Edits to a nanobody against a Kineococcus radiotolerans glyoxalase-family protein

The starting design is a 115-residue nanobody (VHH) modelled against a glyoxalase/bleomycin resistance protein/dioxygenase from Kineococcus radiotolerans. All structures and binding outcomes here are computer predictions, and none has been measured.

Target sequence: MTSPSSRGPPTMTMTTTVISVALPVADQDAALAFYTGVLGCELRHDVEVWPGVRMVEVVPPGSRVGLVLLPPDSPLPMAVRLGTSDADAAYERLAGTEGVVLHNEEVLRWDDVPPMFHFSDPDGNHLVYLEEPTTPDDDG

Starting nanobody: EVQLVESGGGLVQTGDSLRLSCAASGSIFSVSSSAWFRQAPGKQRELVARVNSKGIIAYADFAKVRFTISRDTAKQTVYLQMSSLRPEDTAVYYCAVIYDLKGYWGQGTQVTVSS

Predicted starting complex, target first:
């Protein structure tokens, strides 16, 4: 008897990556100095993404996963950001999953932002799925 | 996708109070951050107050004592209660909603505080 996975719908979790993790910090400049100077992280982003809203992201050496340093009052989400090759498939799978709270009624497709949606897991942790492009170079 | 309508501005006297309201449309309001900004003549737009989706509030120094931001999620409305108004508070006040990297502005409401 064939397993359900060989004939069932694609499993979206098999394409999930981790893009970044947010950490609360009291002072973004002090935190940047600690992460770059003491931990040896490289600065990936230090940008004002909206008036008065600063995003600081550092990457530990040897890691692809960013650490996003945000004050607790930031408008940016204190979230884990996940990458997927197919945001629509991820959304539909989570929409059928008990205990998940979707924060968007559909995958968001805004200019200058990858397709994405926000959700909470059954414990209330905030996550974001973003669609990472499958570049033509990777496919060959 | 998000539309914002401010109301409650007007001409008032020094020492008066005024409550600004901002009605939002769109399904993302409850998971968004809300803010009030102001722009006085000849000056850059500046933050007055903001509240994120977890309810954490930040005020500009000039606003900490005299202004209060609040939200009514069921009505999709954010408020700015302004007290002890001064002529230097004269500005166009803008509502903003920020969801992740995307921000939306209202058209603004004029507040004029006379001596």
């Amino acid at each position: 008897m064939t397993s359900p996975s060989s004939r069932g719908p694609p499993t979206m979790t098999m394409t999930t990556t981790v893009i970044s993790v947010a950490l609360p910090v009291a002072d973004q400049d002090a935190a940047l100095a600690f992460y770059t100077g003491v931990l040896g992280c490289e600065l990936r982003h230090d940008v004002e993404v909206w008036p008065g809203v600063r995003m600081v992201e550092v990457v530990p050496p040897g890691s692809r996963v960013g650490l996003v340093l945000l004050p607790p009052d930031s408008p940016l989400p204190m979230a884990v950001r996940l990458g997927t090759s197919d945001a629509d498939a991820a959304y539909e799978r989570l929409a059928g999953t008990e205990g998940v709270v979707l924060h968007n009624e559909e995958v968001l497709r805004w200019d200058d932002v990858p397709p994405m949606f926000h959700f909470s897991d059954p414990d209330g942790n905030h996550l974001v799925y973003l669609e990472e492009p499958t570049t033509p170079d990777d496919d060959g | 996708e998000v539309q914002l309508v401010e109301s409650g501005g007007g001409l008032v006297q020094t020492g008066d109070s005024l409550r600004l309201s901002c009605a939002a449309s769109g399904s993302i309001f409850s998971v968004s951050s809300s803010a009030w900004f102001r722009q006085a003549p000849g000056k850059q737009r500046e933050l007055v107050a903001r509240v994120n989706s977890k309810g954490i509030i930040a005020y500009a120094d000039f606003a900490k004592v005299r202004f209060t931001i609040s939200r009514d999620t069921a009505k999709q409305t954010v408020y700015l209660q302004m007290s002890s108004l001064r002529p230097e508070d004269t500005a166009v006040y803008y509502c903003a909603v920020i969801y992740d990297l995307k921000g939306y502005w209202g058209q603004g409401t004029q507040v004029t505080v006379s001596s």

Numbering runs sequentially along each chain, not by an antibody scheme. In the binder's CDR1, V31 rests against target H103, and S33 hydrogen-bonds to the backbone of target P75. In CDR2, R50, N52 and I56 hold the target's P72–P75 loop, with R50 forming a salt bridge to target D73. In CDR3, I98 lies between target W50 and P75, Y99 meets target N104, L108, W110 and H118, and D100 pairs with target R81. Binder L101 and K102 touch target V49 and W110, respectively, while framework residues F37 and W105 meet target P51 and W50. This design is the first lead, and each trial edits the current lead.

Trial 1. What D100->E produces is weaker predicted binding. This CDR3 glutamate keeps the salt bridge to target R81, but trades target P77 and H118 for V113 and L130. The binder moves, and its R50 and N52 lose polar contacts with the target's P72–P75 loop. Charge alone seems insufficient, as the longer side chain may hold CDR3 in a different place.

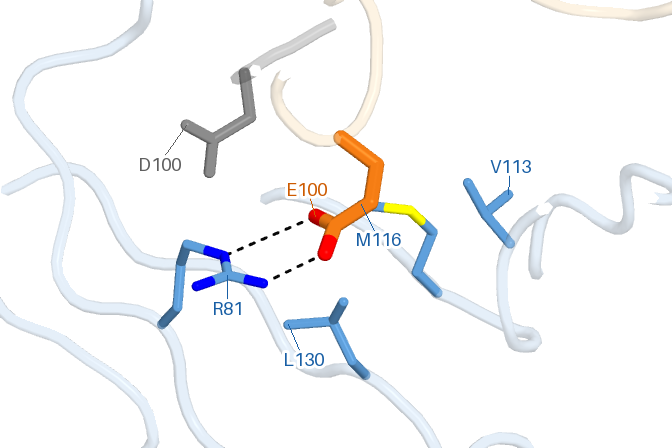
D100->E with target R81, V113, M116 and L130; in close-ups the old side chain is gray, the new one orange and target residues blue. Only one of the repeated predictions is pictured each time, with dashes for its possible hydrogen bonds; the description keeps to bonds found in a majority of the models.

Trial 2. The A96->F variant's predicted affinity sinks far below that of the current lead. At the base of CDR3, alanine only grazes target W50, whereas phenylalanine presses against target V49 and W50. Binder L101 loses target V49, K102 loses target W110 and I56 loses target P72, suggesting that the ring displaces useful contacts.

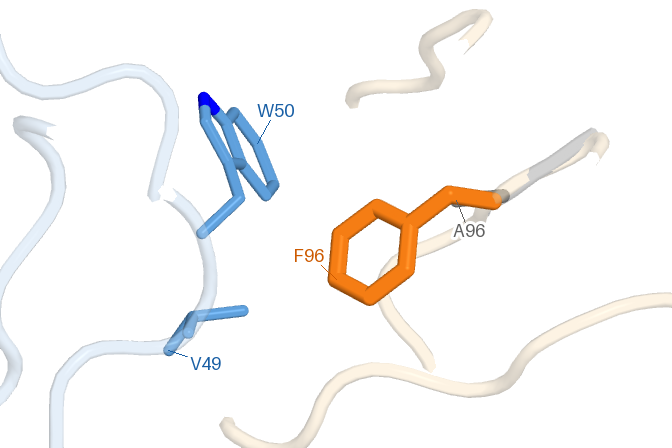
A96->F with target V49 and W50.

Trial 3. If I98->L/G103->L is tested, it is expected to come out far behind the current lead. In CDR3, L98 keeps target W50 but exchanges P75 for V49 and L76, and L103 leans on target W50, which glycine hardly reached. The binder reorients and loses its salt bridge to target D73. The added hydrophobic contact evidently does not compensate, though the two edits cannot be separated here.

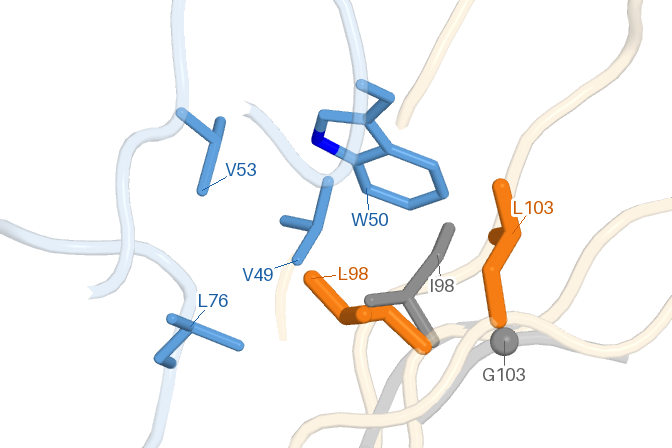
I98->L/G103->L with target V49, W50, V53 and L76.

Trial 4. G103->V on its own produces much weaker predicted binding. Valine contacts target V49 and W50, but the binder again moves, and its R50 and N52 lose bonds to the target's P72–P75 loop. Glycine may provide clearance or a backbone shape that CDR3 needs beside target W50.

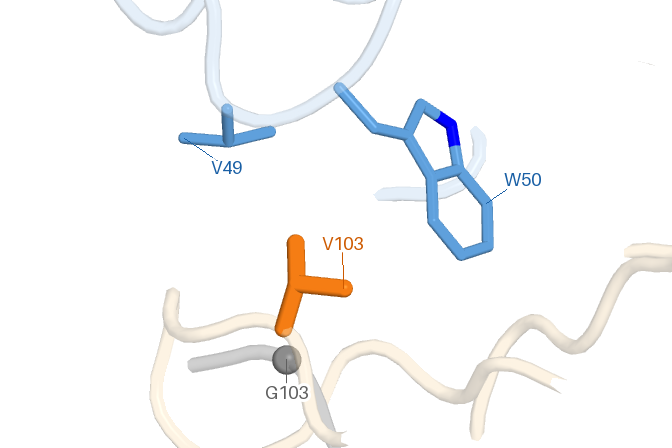
G103->V with target V49 and W50.

Trial 5. The S27->D/Y99->F variant's computed affinity stays about level with the current lead, which is retained. In CDR1, D27 turns a faint contact with target E105 into a hydrogen bond to its backbone and also touches target L108. In CDR3, F99 lacks the hydroxyl and loses the hydrogen bond to target N104. It keeps target L108 and W110 and exchanges H118 for V113 and M116. Either these changes matter little or they offset one another.

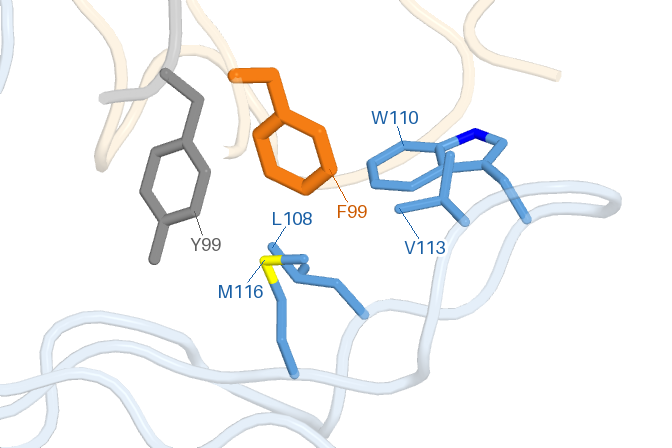
Y99->F with target L108, W110, V113 and M116.

Trial 6. If tested, G103->W is expected to fall behind the current lead. The indole lies against target W50 and V53, while binder I98 loses target W50 and binder F37 loses target P51. The new ring appears to replace existing packing. Its predicted penalty is smaller than valine's, so bulk alone does not explain the preference for glycine.

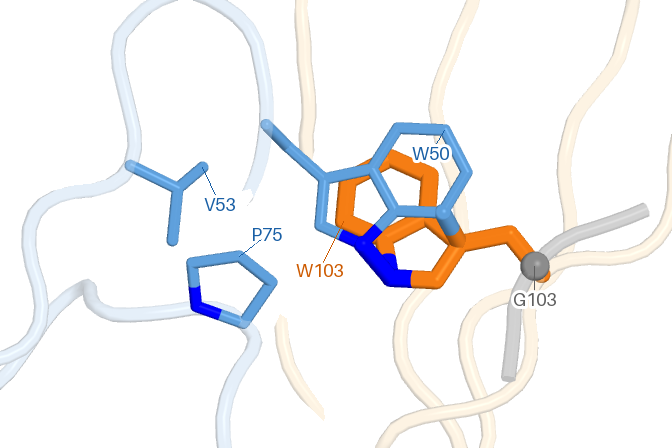
G103->W with target W50, V53 and P75.

Trial 7. What S33->L/R50->E produces is a drop in predicted binding. In CDR1, L33 touches target W50 and P75 but cannot make serine's hydrogen bond to the P75 backbone. In CDR2, E50 loses arginine's links to target G52, D73 and P75, and the binder settles differently. An acid is plausibly a poor neighbour for target D73, although the lost serine bond could also contribute.

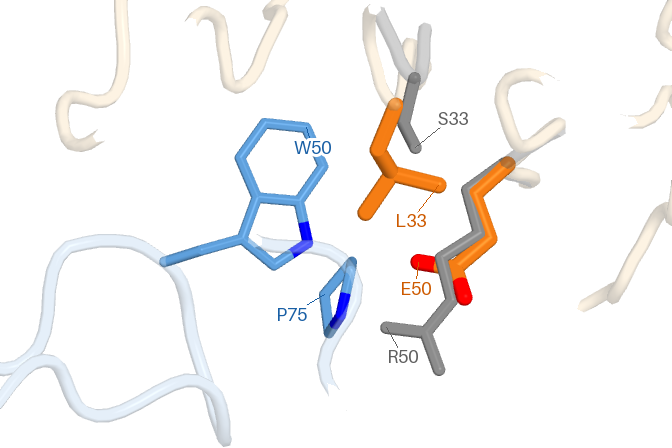
S33->L/R50->E with target W50 and P75.

Trial 8. The R50->N/Y99->F variant's predicted affinity roughly matches the current lead, so neither edit is kept. Binder N50 gives up the salt bridge and the bond to target G52, but hydrogen-bonds to the backbone of target D73 and still touches P75. Binder F99 keeps target L108 and W110, loses N104 and bonds through its backbone to target H118. The salt bridge appears dispensable here, perhaps because another polar contact holds the loop.

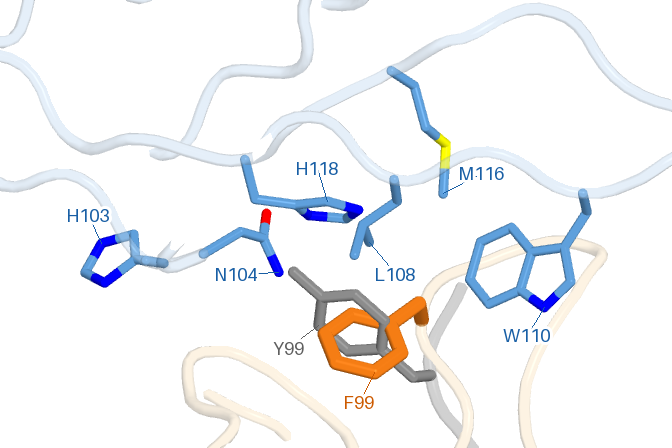
Y99->F with target H103, N104, L108, W110, M116 and H118.

Trial 9. N52->D/A58->G is expected to test behind the current lead. Both edits are in CDR2. Asparagine hydrogen-bonds to the backbone of target P72 and S74, whereas D52 merely brushes target P75, and G58 loses alanine's slight contact with target D73. The binder slips, and its I56 leaves the loop. Aspartate cannot donate to backbone carbonyls as an amide can, which is a likely cause, though it is not tested alone.

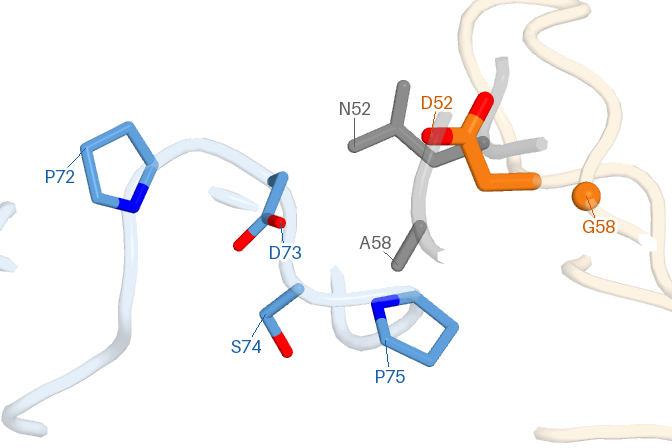
N52->D/A58->G with target P72, D73, S74 and P75.

Trial 10. D100->G weakens predicted binding. Glycine loses the salt bridge to target R81 and the contacts with target P77 and H118, leaving only a faint touch on M116. The binder moves much as it does with glutamate, loosening CDR2's hold. Together, these trials suggest that both the charge and the short reach of aspartate matter.

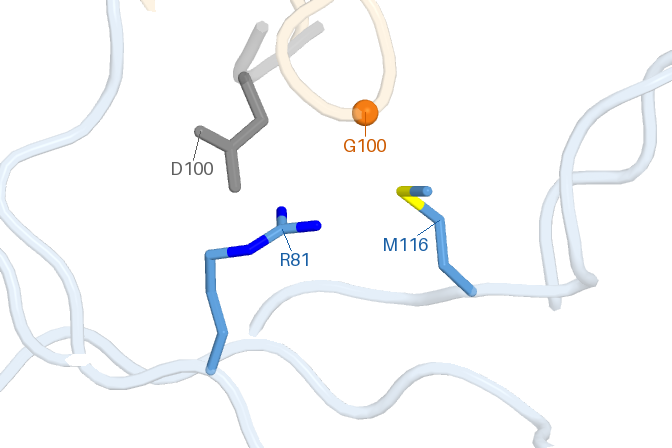
D100->G with target R81 and M116.

Trial 11. The K54->R/D100->S variant's modelled affinity falls far below the current lead. Position 54 in CDR2 scarcely reaches target M78 with either side chain. Neutral S100 only skims target R81, M116 and L130, and the same CDR2 bonds break as the binder moves. The lost aspartate is the likelier cause, but the contacts do not explain why this pair fares worse than D100->G.

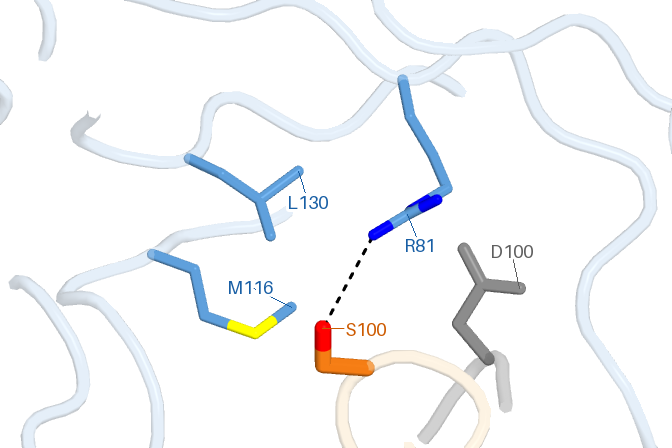
D100->S with target R81, M116 and L130.

Trial 12. If N52->T/I98->F is tested, the prediction puts it far behind the current lead. Binder T52 rests on target P75 without asparagine's hydrogen bonds, and binder F98 keeps target W50 but loses P75. Binder I56 also leaves target P72, and W105 leaves target W50. Both edits remove links to the same loop, so either could be responsible.

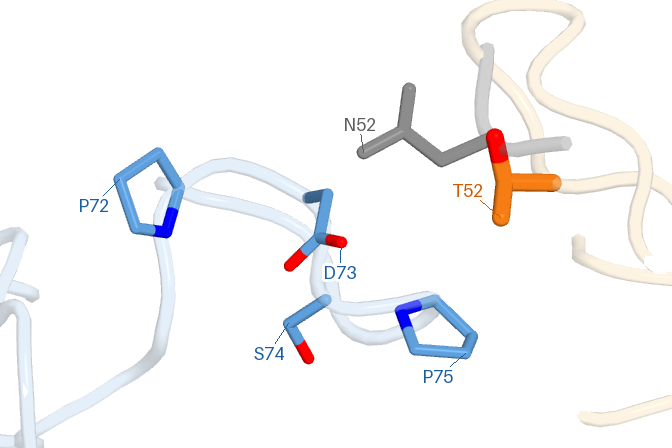
N52->T with target P72, D73, S74 and P75.

Trial 13. What I98->R/Y104->I produces is much weaker predicted binding, with no reliable placement of the binder. Before these CDR3 edits, I98 sits between target W50 and P75, and Y104 lightly touches target W50 and W110. A charged group probably suits that nonpolar space poorly, but there are no trustworthy new contacts to support this explanation.

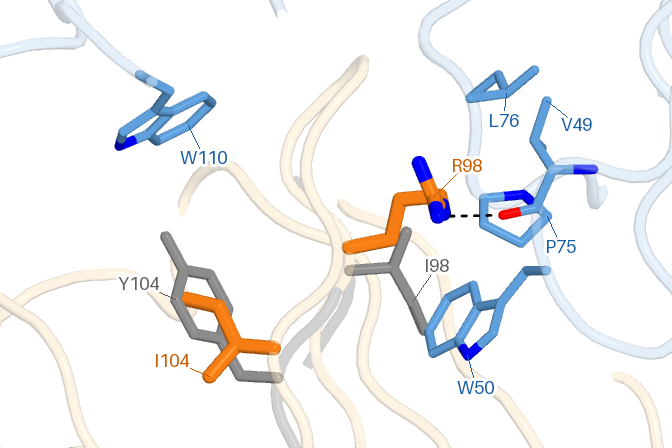
I98->R/Y104->I with target V49, W50, P75, L76 and W110.

Trial 14. The Y99->M variant's predicted affinity rises above the current lead, and it becomes the new lead. Methionine keeps target W110 and H118 while giving up L108 and the hydrogen bond to N104. Nearby, binder L101 gains target M55 and binder D100 loses target M116. A flexible nonpolar chain may fit between the target's rings better than a rigid aromatic one, though the contacts alone do not explain the gain.

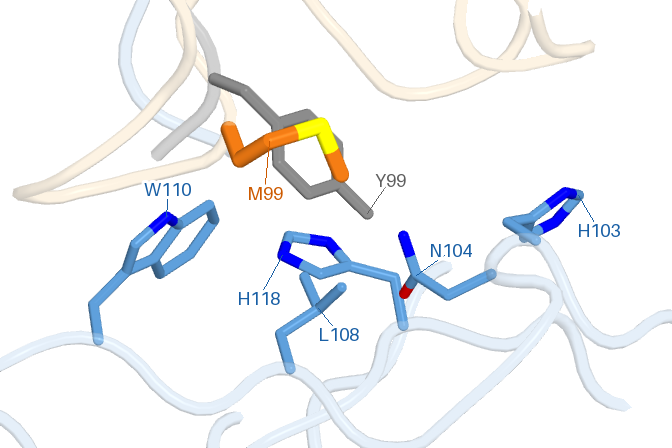
Y99->M with target H103, N104, L108, W110 and H118.

Trial 15. If tested, L101->F/K102->T is expected to trail the current lead, which now carries M99. In CDR3, F101 touches target V49 and M55 as leucine did, and T102 touches target W110 and V113 as lysine did. Binder F37 even gains target W50. These contacts leave the decline unexplained; the bulkier ring and the lost positive charge are both candidates.

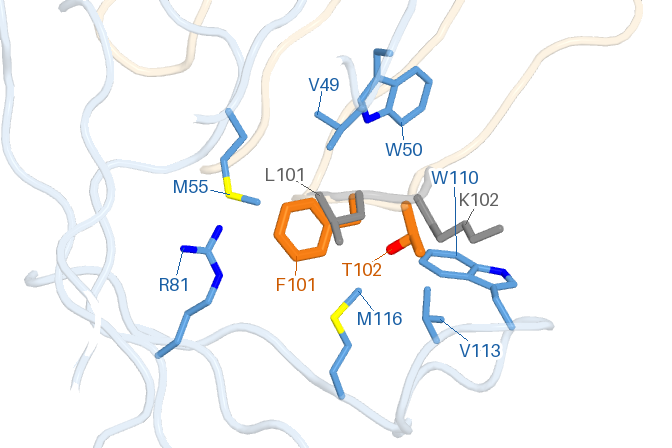
L101->F/K102->T with target V49, W50, M55, R81, W110, V113 and M116.

Trial 16. V31->Y/L101->V produces tighter predicted binding, and both edits join M99 in the current lead. In CDR1, Y31 keeps target H103 and exchanges target H126 for target V101. The binder's own V101 keeps target V49 but releases M55, and binder F37 gains target W50. Tyrosine may cover its patch more fully, or the smaller valine may let CDR3 settle, but neither edit is tested alone.

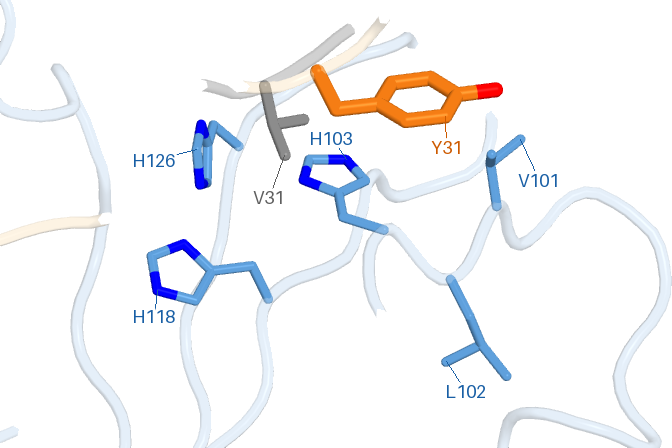
V31->Y with target V101, L102, H103, H118 and H126.

Trial 17. The I56->R/I98->V variant's computed affinity drops far below the current lead. In CDR2, R56 loses isoleucine's contacts with target P72 and D73 and finds no stable partner, despite that acid's opposite charge. The shorter V98 keeps target W50 but exchanges P75 for L76. The binder moves, its R50 loses target D73 and its Y31 loses target V101. Both isoleucines may help brace the target loop.

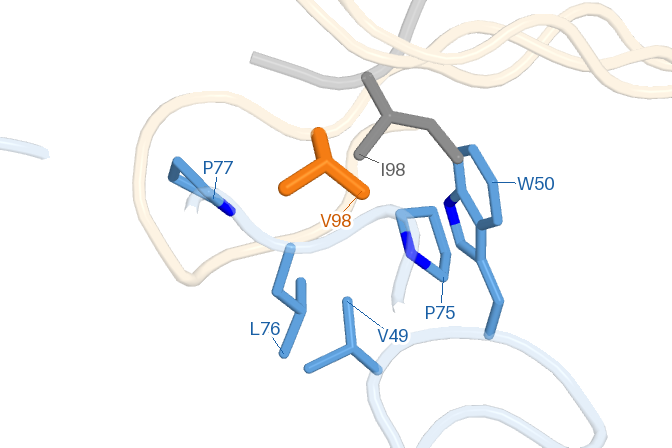
I98->V with target V49, W50, P75, L76 and P77.

Trial 18. V97->I/G103->D is expected to come out far behind the current lead. Position 97 in CDR3 remains at the fringe of target W50, while D103 lies against that ring. Binder D100 gains target H118 but loses P77 and its backbone bond to target W50, and binder Y31 loses target V101. A carboxylate against the indole is probably unfavourable, consistent with the other replacements of this glycine, although I97 may contribute.

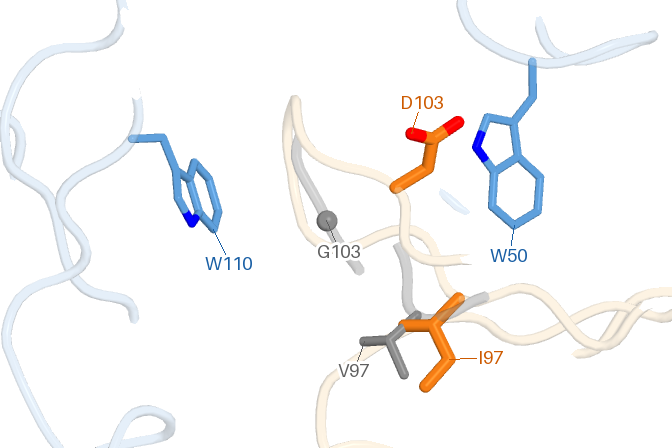
V97->I/G103->D with target W50 and W110.

The best design overall comes from trial 16 and carries V31->Y/Y99->M/L101->V. Its predicted binding is far stronger than that of the starting design, and its interface is modelled with confidence.

Final nanobody: EVQLVESGGGLVQTGDSLRLSCAASGSIFSYSSSAWFRQAPGKQRELVARVNSKGIIAYADFAKVRFTISRDTAKQTVYLQMSSLRPEDTAVYYCAVIMDVKGYWGQGTQVTVSS

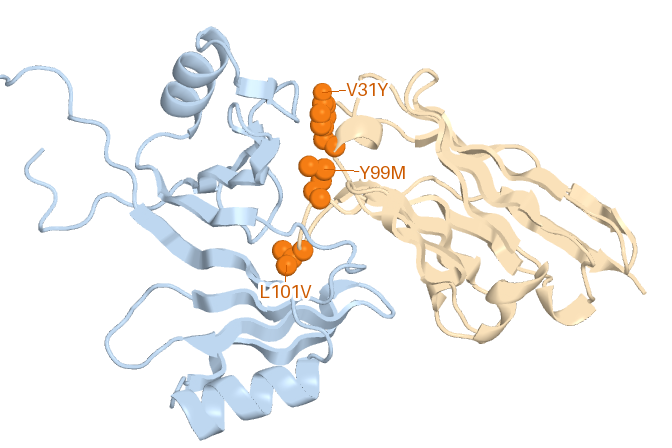
The final complex, with the target pale blue, the binder pale orange and side chains that differ from the start as orange spheres.

The predictions favor a binder that holds the target's P72–P75 loop while fitting around target W50. On the binder, that means hydrogen-bond donors at S33 and N52, nonpolar I56, and arginine at position 50, where asparagine also appears tolerated. Binder I98 spans target W50 and P75, with F37 and W105 flanking the tryptophan. Every variant that replaces I98 does much worse in the predictions, although each carries a second edit.

Elsewhere, the predictions favor aspartate at binder position 100 opposite target R81, methionine at 99 against target W110 and H118, and, as a pair, tyrosine at 31 and valine at 101. Binder K102 is retained beside target W110, D111 and V113. They disfavor a ring at binder position 96, any tested replacement of G103 or D100, and variants that put acids at 50 or 52. Extra contact with target W50 is a poor guide, since it often accompanies a looser hold on the neighbouring loop.